The target is a DJ-1/PfpI family protein.

Target sequence: MKKILLITGDFSEDYEVMVPWQALNMLGFRVDVVCPGKRTGEFIKTAIHDFEGDQTYTEKPGHLFRLTASFDDIRLQEYSGVYISGGRSSEYLRLNKSVLDIVHYAMNLTLPVAAICHGPQILAAAGVLKGRKLTGYFTVKPEVEMAGGQWVTAADDEAIVDGNLITATTWMGHPAILRHFITQMGTSIIH

Starting minibinder: SPDYAKLSADEKRRVLRKLLDRVVEKGATEAADALIMRSLKAIEDGDGEAFQAAVDELKRLLAQ

All structures and binding outcomes here are computed, and none has been checked by experiment.

## Candidate 1

Against the target, the T29V variant is predicted to perform worse than the starting design, our first template. The edit replaces a hydroxyl with a methyl in the binder's loop. Neither version docks convincingly, so contacts can't explain the difference.

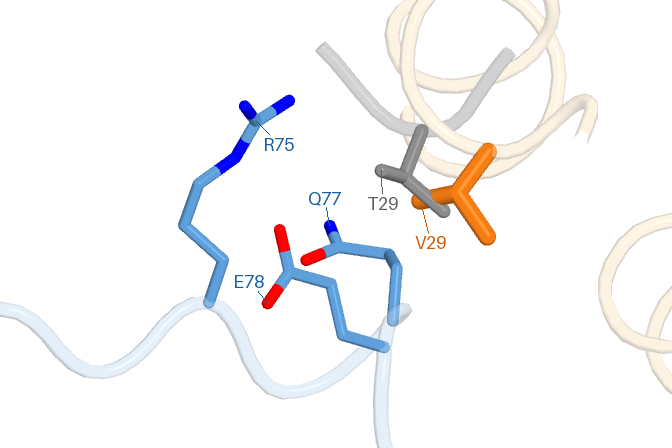
T29V near target Arg75, Gln77 and Glu78, with the old side chain gray, the new one orange and target residues blue. Each close-up shows one of several predicted models, with close polar atoms joined by dashes; only those that persist from model to model count as bonds in the text.

## Candidate 2

The computed binding call for L40E is a loss. A negative charge replaces a hydrophobic side chain in the binder's second helix, and the placement on the target remains uncertain.

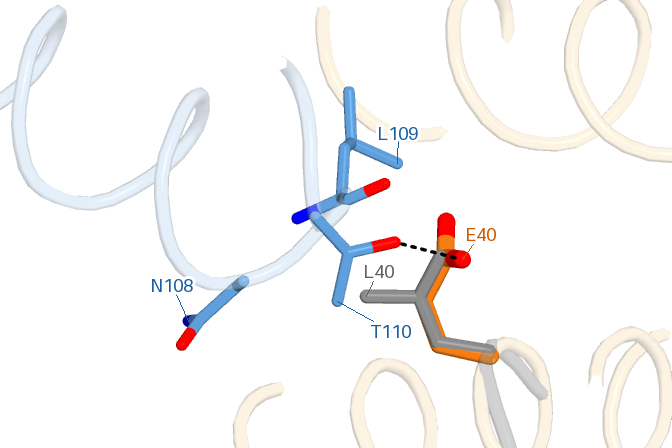
L40E near target Asn108, Leu109 and Thr110, with the old binder overlaid on the new pose.

## Candidate 3

Under L40K, predicted affinity goes down, again without a reliable pose. Since both charges fare worse than leucine, this position may prefer a nonpolar side chain.

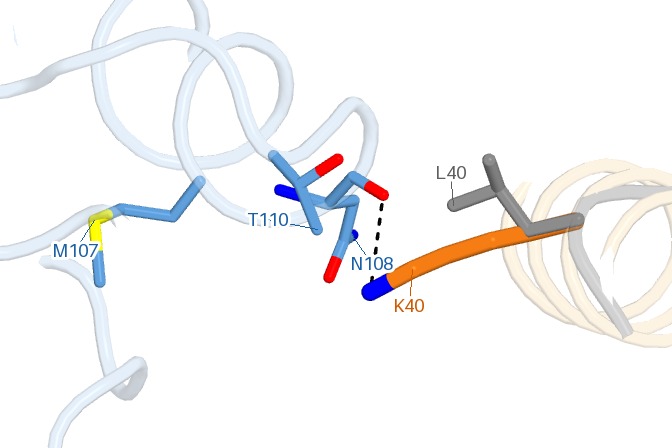
L40K near target Met107, Asn108 and Thr110, with the old binder overlaid on the new pose.

## Candidate 4

As far as modelled binding goes, I36Y is detrimental. It puts a large aromatic ring on the binder's second helix, but there is no trustworthy pose to interpret. The starting design remains the template.

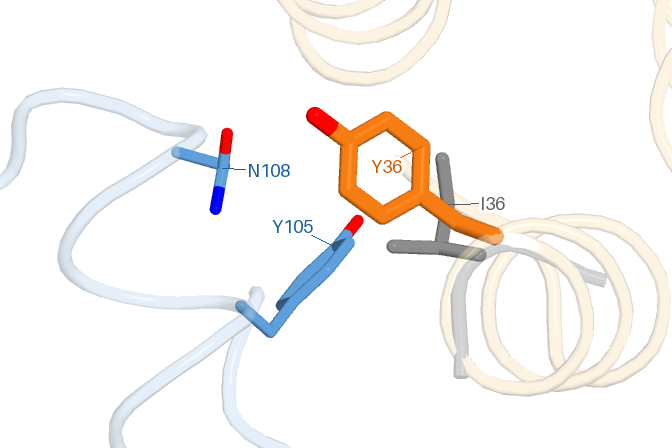
I36Y near target Tyr105 and Asn108, with the old binder overlaid on the new pose.

## Candidate 5

The thing to know about A28G is that it strengthens the predicted interaction. A credible pose appears, though binder Gly28 only grazes target Arg75. Glycine allows backbone angles that alanine disfavors, so it may help the loop settle against the target. This becomes the template.

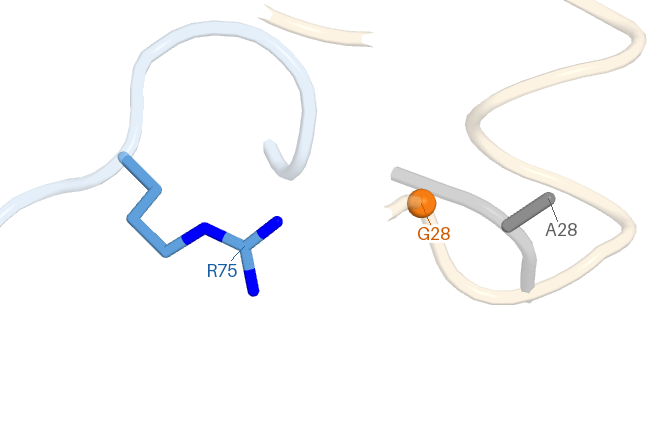
A28G beside target Arg75.

## Candidate 6

The predicted effect of E30D is neutral. In the binder's loop, Glu30 hardly reaches target Arg75, while the shorter Asp30 forms a salt bridge with it. Exposed charge pairs often earn little because water competes for both partners, which may apply here. The template keeps Glu30.

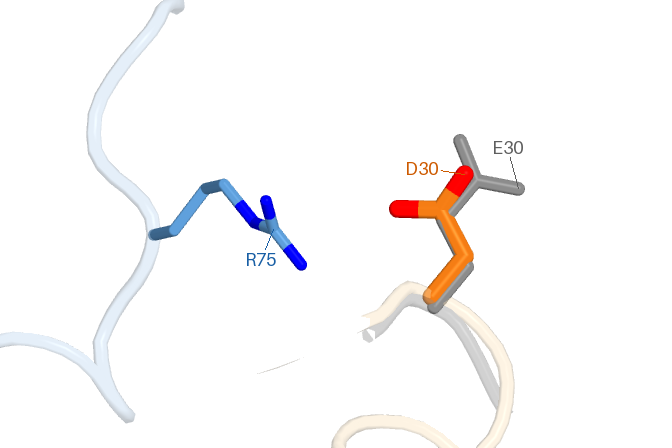
E30D beside target Arg75.

## Candidate 7

The V24Q variant is predicted to perform far better than the template. Val24, on the binder's first helix, only brushes target Gln77 and Ser80. Gln24 hydrogen-bonds to Ser80 and to the backbone of target Gln77 and Tyr79.

Its longer, amide-tipped side chain probably satisfies polar groups that valine cannot, outweighing binder Leu20's lost packing on target Leu109. The template now carries V24Q/A28G.

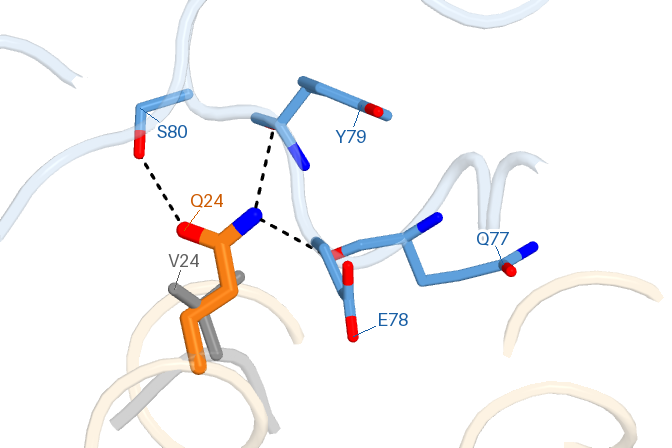
V24Q with target Gln77, Glu78, Tyr79 and Ser80.

## Candidate 8

The computed call for I36L is a large loss. Binder Ile36 packs against target Gln77, whereas leucine scarcely touches it. Binder Asp33 gains a hydrogen bond to Gln77, but binder Met37 stops packing there and Gln24 loses its bond to target Ser80. The two side chains are isomers, so shape is the likely issue.

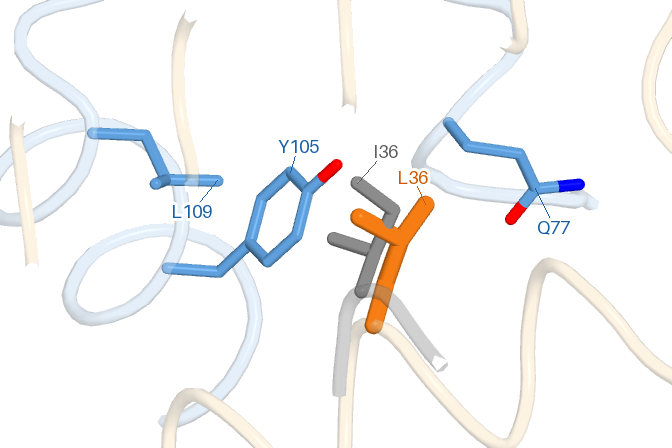
I36L with target Gln77, Tyr105 and Leu109.

## Candidate 9

Under E44N, predicted affinity holds steady. Glu44, on the binder's second helix, hydrogen-bonds to target His104, while the shorter Asn44 just skims His104 and Asn108. That bond appears dispensable. The template is unchanged.

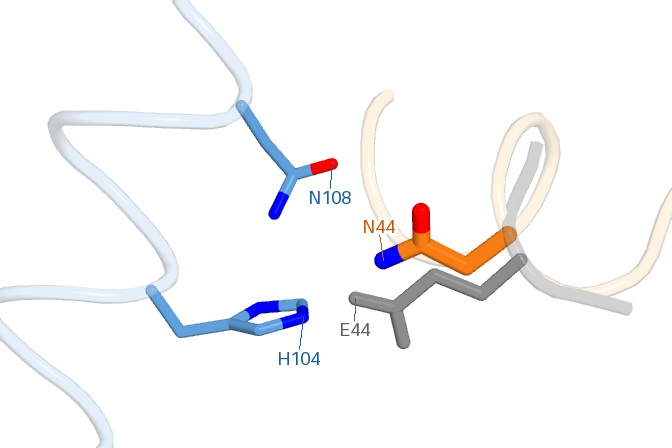
E44N with target His104 and Asn108.

## Candidate 10

For modelled binding, M37V is detrimental. Met37, on the binder's second helix, rests against target Gln77 and Tyr105, and valine keeps no consistent contact. It is probably too short to span the gap.

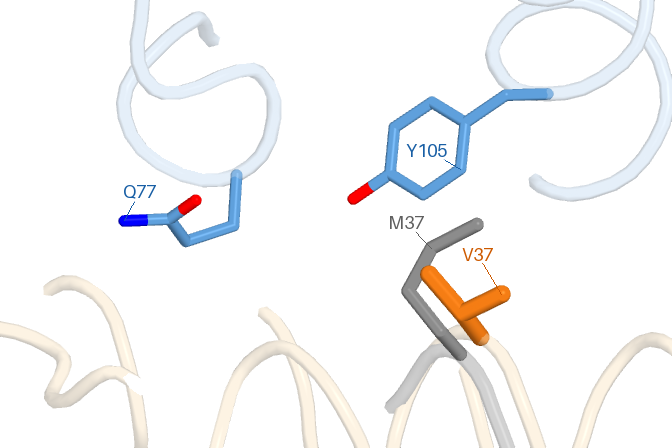
M37V with target Gln77 and Tyr105.

## Candidate 11

M37F greatly weakens the predicted interaction. Binder Phe37 keeps target Tyr105 but trades Gln77 for Leu76. Target Gln77 gains packing from binder Gln24 and a hydrogen bond from Asp33, but loses binder Ile36, and Gln24's bond to target Ser80 breaks.

Taken with valine, this suggests the position needs methionine's combination of reach and flexibility, so Met37 stays.

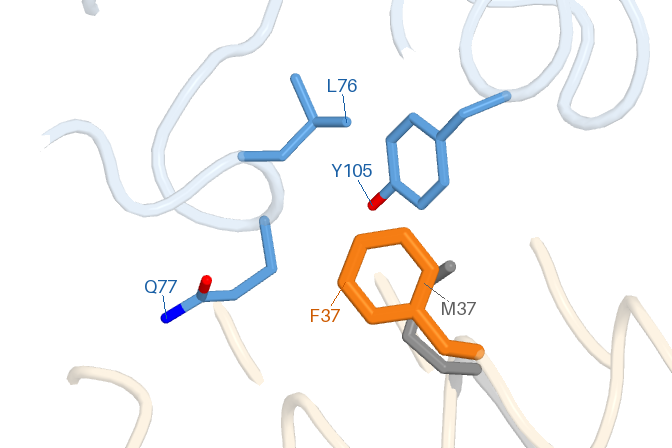
M37F with target Leu76, Gln77 and Tyr105.

## Candidate 12

The predicted effect of L20Y is strongly detrimental. Leu20, on the binder's first helix, lies against target Gln77. Tyr20 keeps that contact, adds target Leu109 and Leu111, and hydrogen-bonds to the backbone of Leu76, Gln77 and Tyr79. Binder Gln24 and Leu40 also gain packing on target Gln77 and Asn108, respectively.

However, binder Ile36 and Met37 both leave Gln77, and Gln24 lets go of target Ser80. The ring may make its contacts by displacing its neighbors.

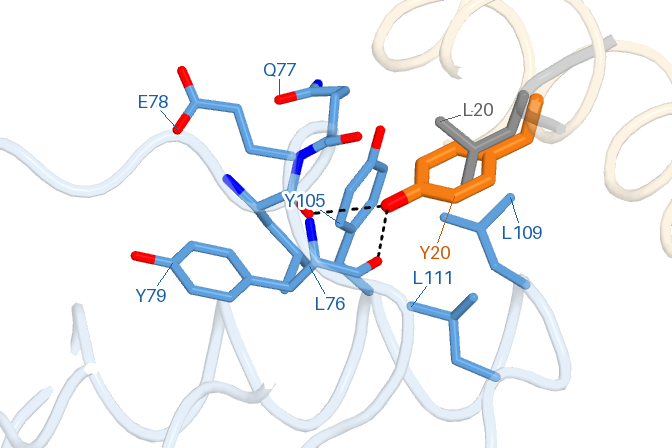
L20Y with target Leu76, Gln77, Glu78, Tyr79, Tyr105, Leu109 and Leu111.

## Candidate 13

The D33E variant is expected to perform far worse than the template. Asp33, on the binder's second helix, forms a salt bridge with target Arg75 and packs against Gln77. Glu33 does both and adds a hydrogen bond to target Leu76's backbone, while binder Glu30 settles against Arg75.

Again, binder Ile36 and Met37 come off Gln77, and Gln24 loses target Ser80. The extra methylene plausibly shifts the helix out of its fit.

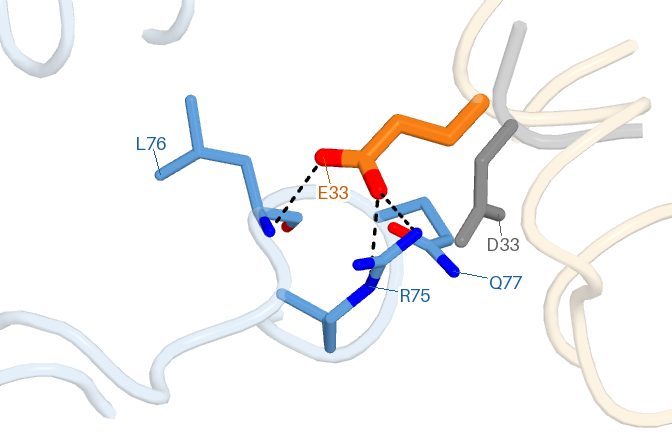
D33E with target Arg75, Leu76 and Gln77.

## Candidate 14

The computed call for T29V, now on the V24Q/A28G template, is a gain. Binder Thr29 makes only glancing contact with target Arg75, whereas Val29 hydrogen-bonds through its backbone to target Gln77. Valine's side chain cannot hydrogen-bond, so it probably works by repositioning the loop.

Binder Leu20, Val23 and Asp33 gain packing on target Leu111, Gln77 and Arg75, respectively. Asp33's salt bridge, Gln24's bond to target Ser80 and binder Ile36's packing on Gln77 all disappear, so losing the last two cannot by itself explain the earlier setbacks.

This edit hurt the starting design, and seems to need the pose that the other two edits provide. It joins the template.

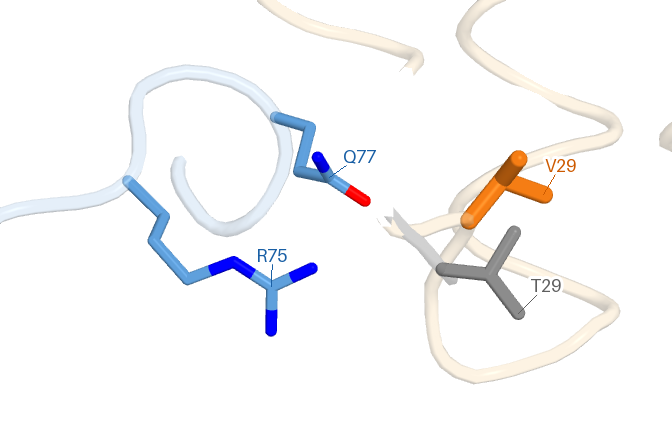
T29V with target Arg75 and Gln77.

## Candidate 15

Under L16V, predicted affinity is about level. Both side chains pack against target Leu109 from the binder's first helix, and binder Leu40 now reaches Leu109 too, perhaps compensating for the smaller valine. The template keeps Leu16.

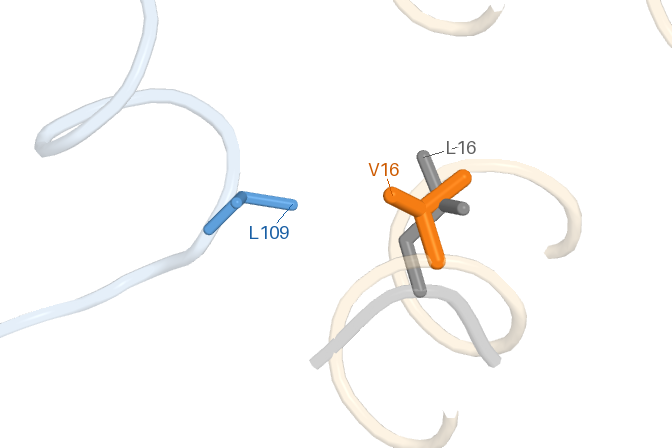
L16V beside target Leu109.

## Candidate 16

As far as modelled binding goes, L16Y is highly detrimental. Binder Tyr16 still sits against target Leu109, and binder Leu40 gains target Asn108, so the contacts don't explain the drop. Since valine is tolerated, the ring's bulk or polar tip is a reasonable suspect.

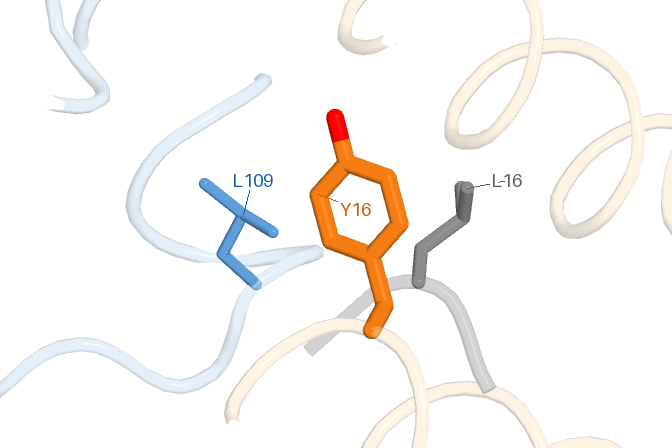
L16Y beside target Leu109.

## Candidate 17

L40A sharply weakens the predicted interaction. Binder Leu40 packs against target Tyr105, and with alanine the binder no longer docks convincingly. Together with the glutamate and lysine results, this points to a need for a sizeable hydrophobic side chain.

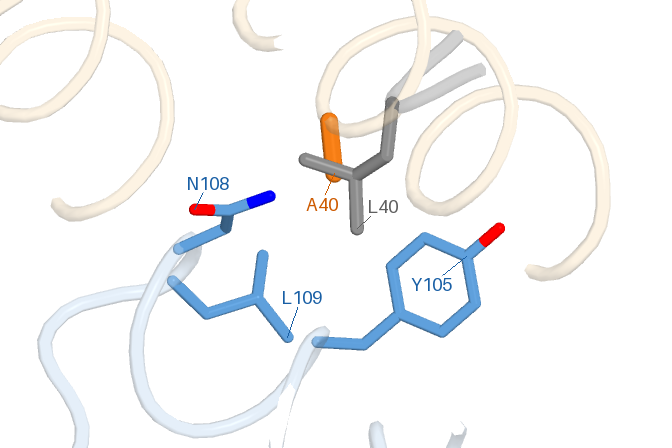
L40A with target Tyr105, Asn108 and Leu109.

## What the target wants

The best design is candidate 14, V24Q/A28G/T29V, with a confidently modelled interface and far better predicted binding than the start.

Final sequence: SPDYAKLSADEKRRVLRKLLDRVQEKGGVEAADALIMRSLKAIEDGDGEAFQAAVDELKRLLAQ

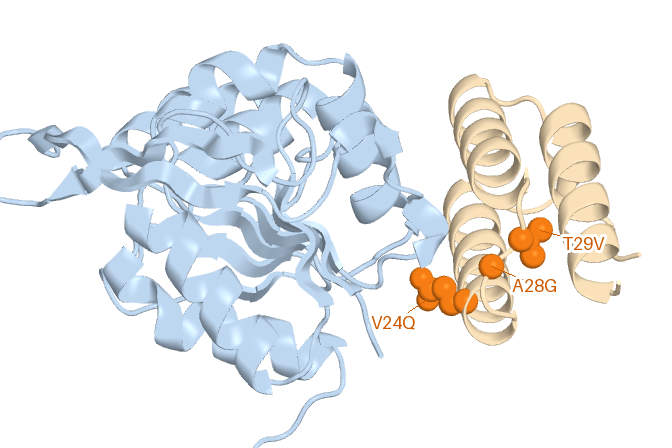
The whole final complex, with the target pale blue, the binder pale orange and side chains that differ from the start as orange spheres.

The predictions favor a binder that surrounds target Gln77. Binder Leu20, Val23, Ala32 and Asp33 pack against it, and Val29's backbone hydrogen-bonds to it. Binder Gln24 bonds to the target backbone at Gln77 and Tyr79, and Asp33 does so at Leu76 and Gln77. The preferred choices are an amide at 24, a short acid at 33, and a loop with Gly28 followed by Val29.

Next door, the predictions favor nonaromatic hydrophobic side chains: binder Ile36, Met37 and Leu40 on target Tyr105, leucine or valine at 16 on target Leu109, and Leu20 on target Leu111. Binder Arg13 and Arg17 add hydrogen bonds along target Asn108 to Thr110, though neither was varied. The polar contacts at binder positions 30 and 44 appear optional.

The predictions disfavor tyrosine at binder positions 16, 20 and 36, phenylalanine or valine at 37, and charge or alanine at 40. Even I36L and D33E are costly in the models, so a conservative swap or an extra hydrogen bond needs judging by the fit of the whole interface.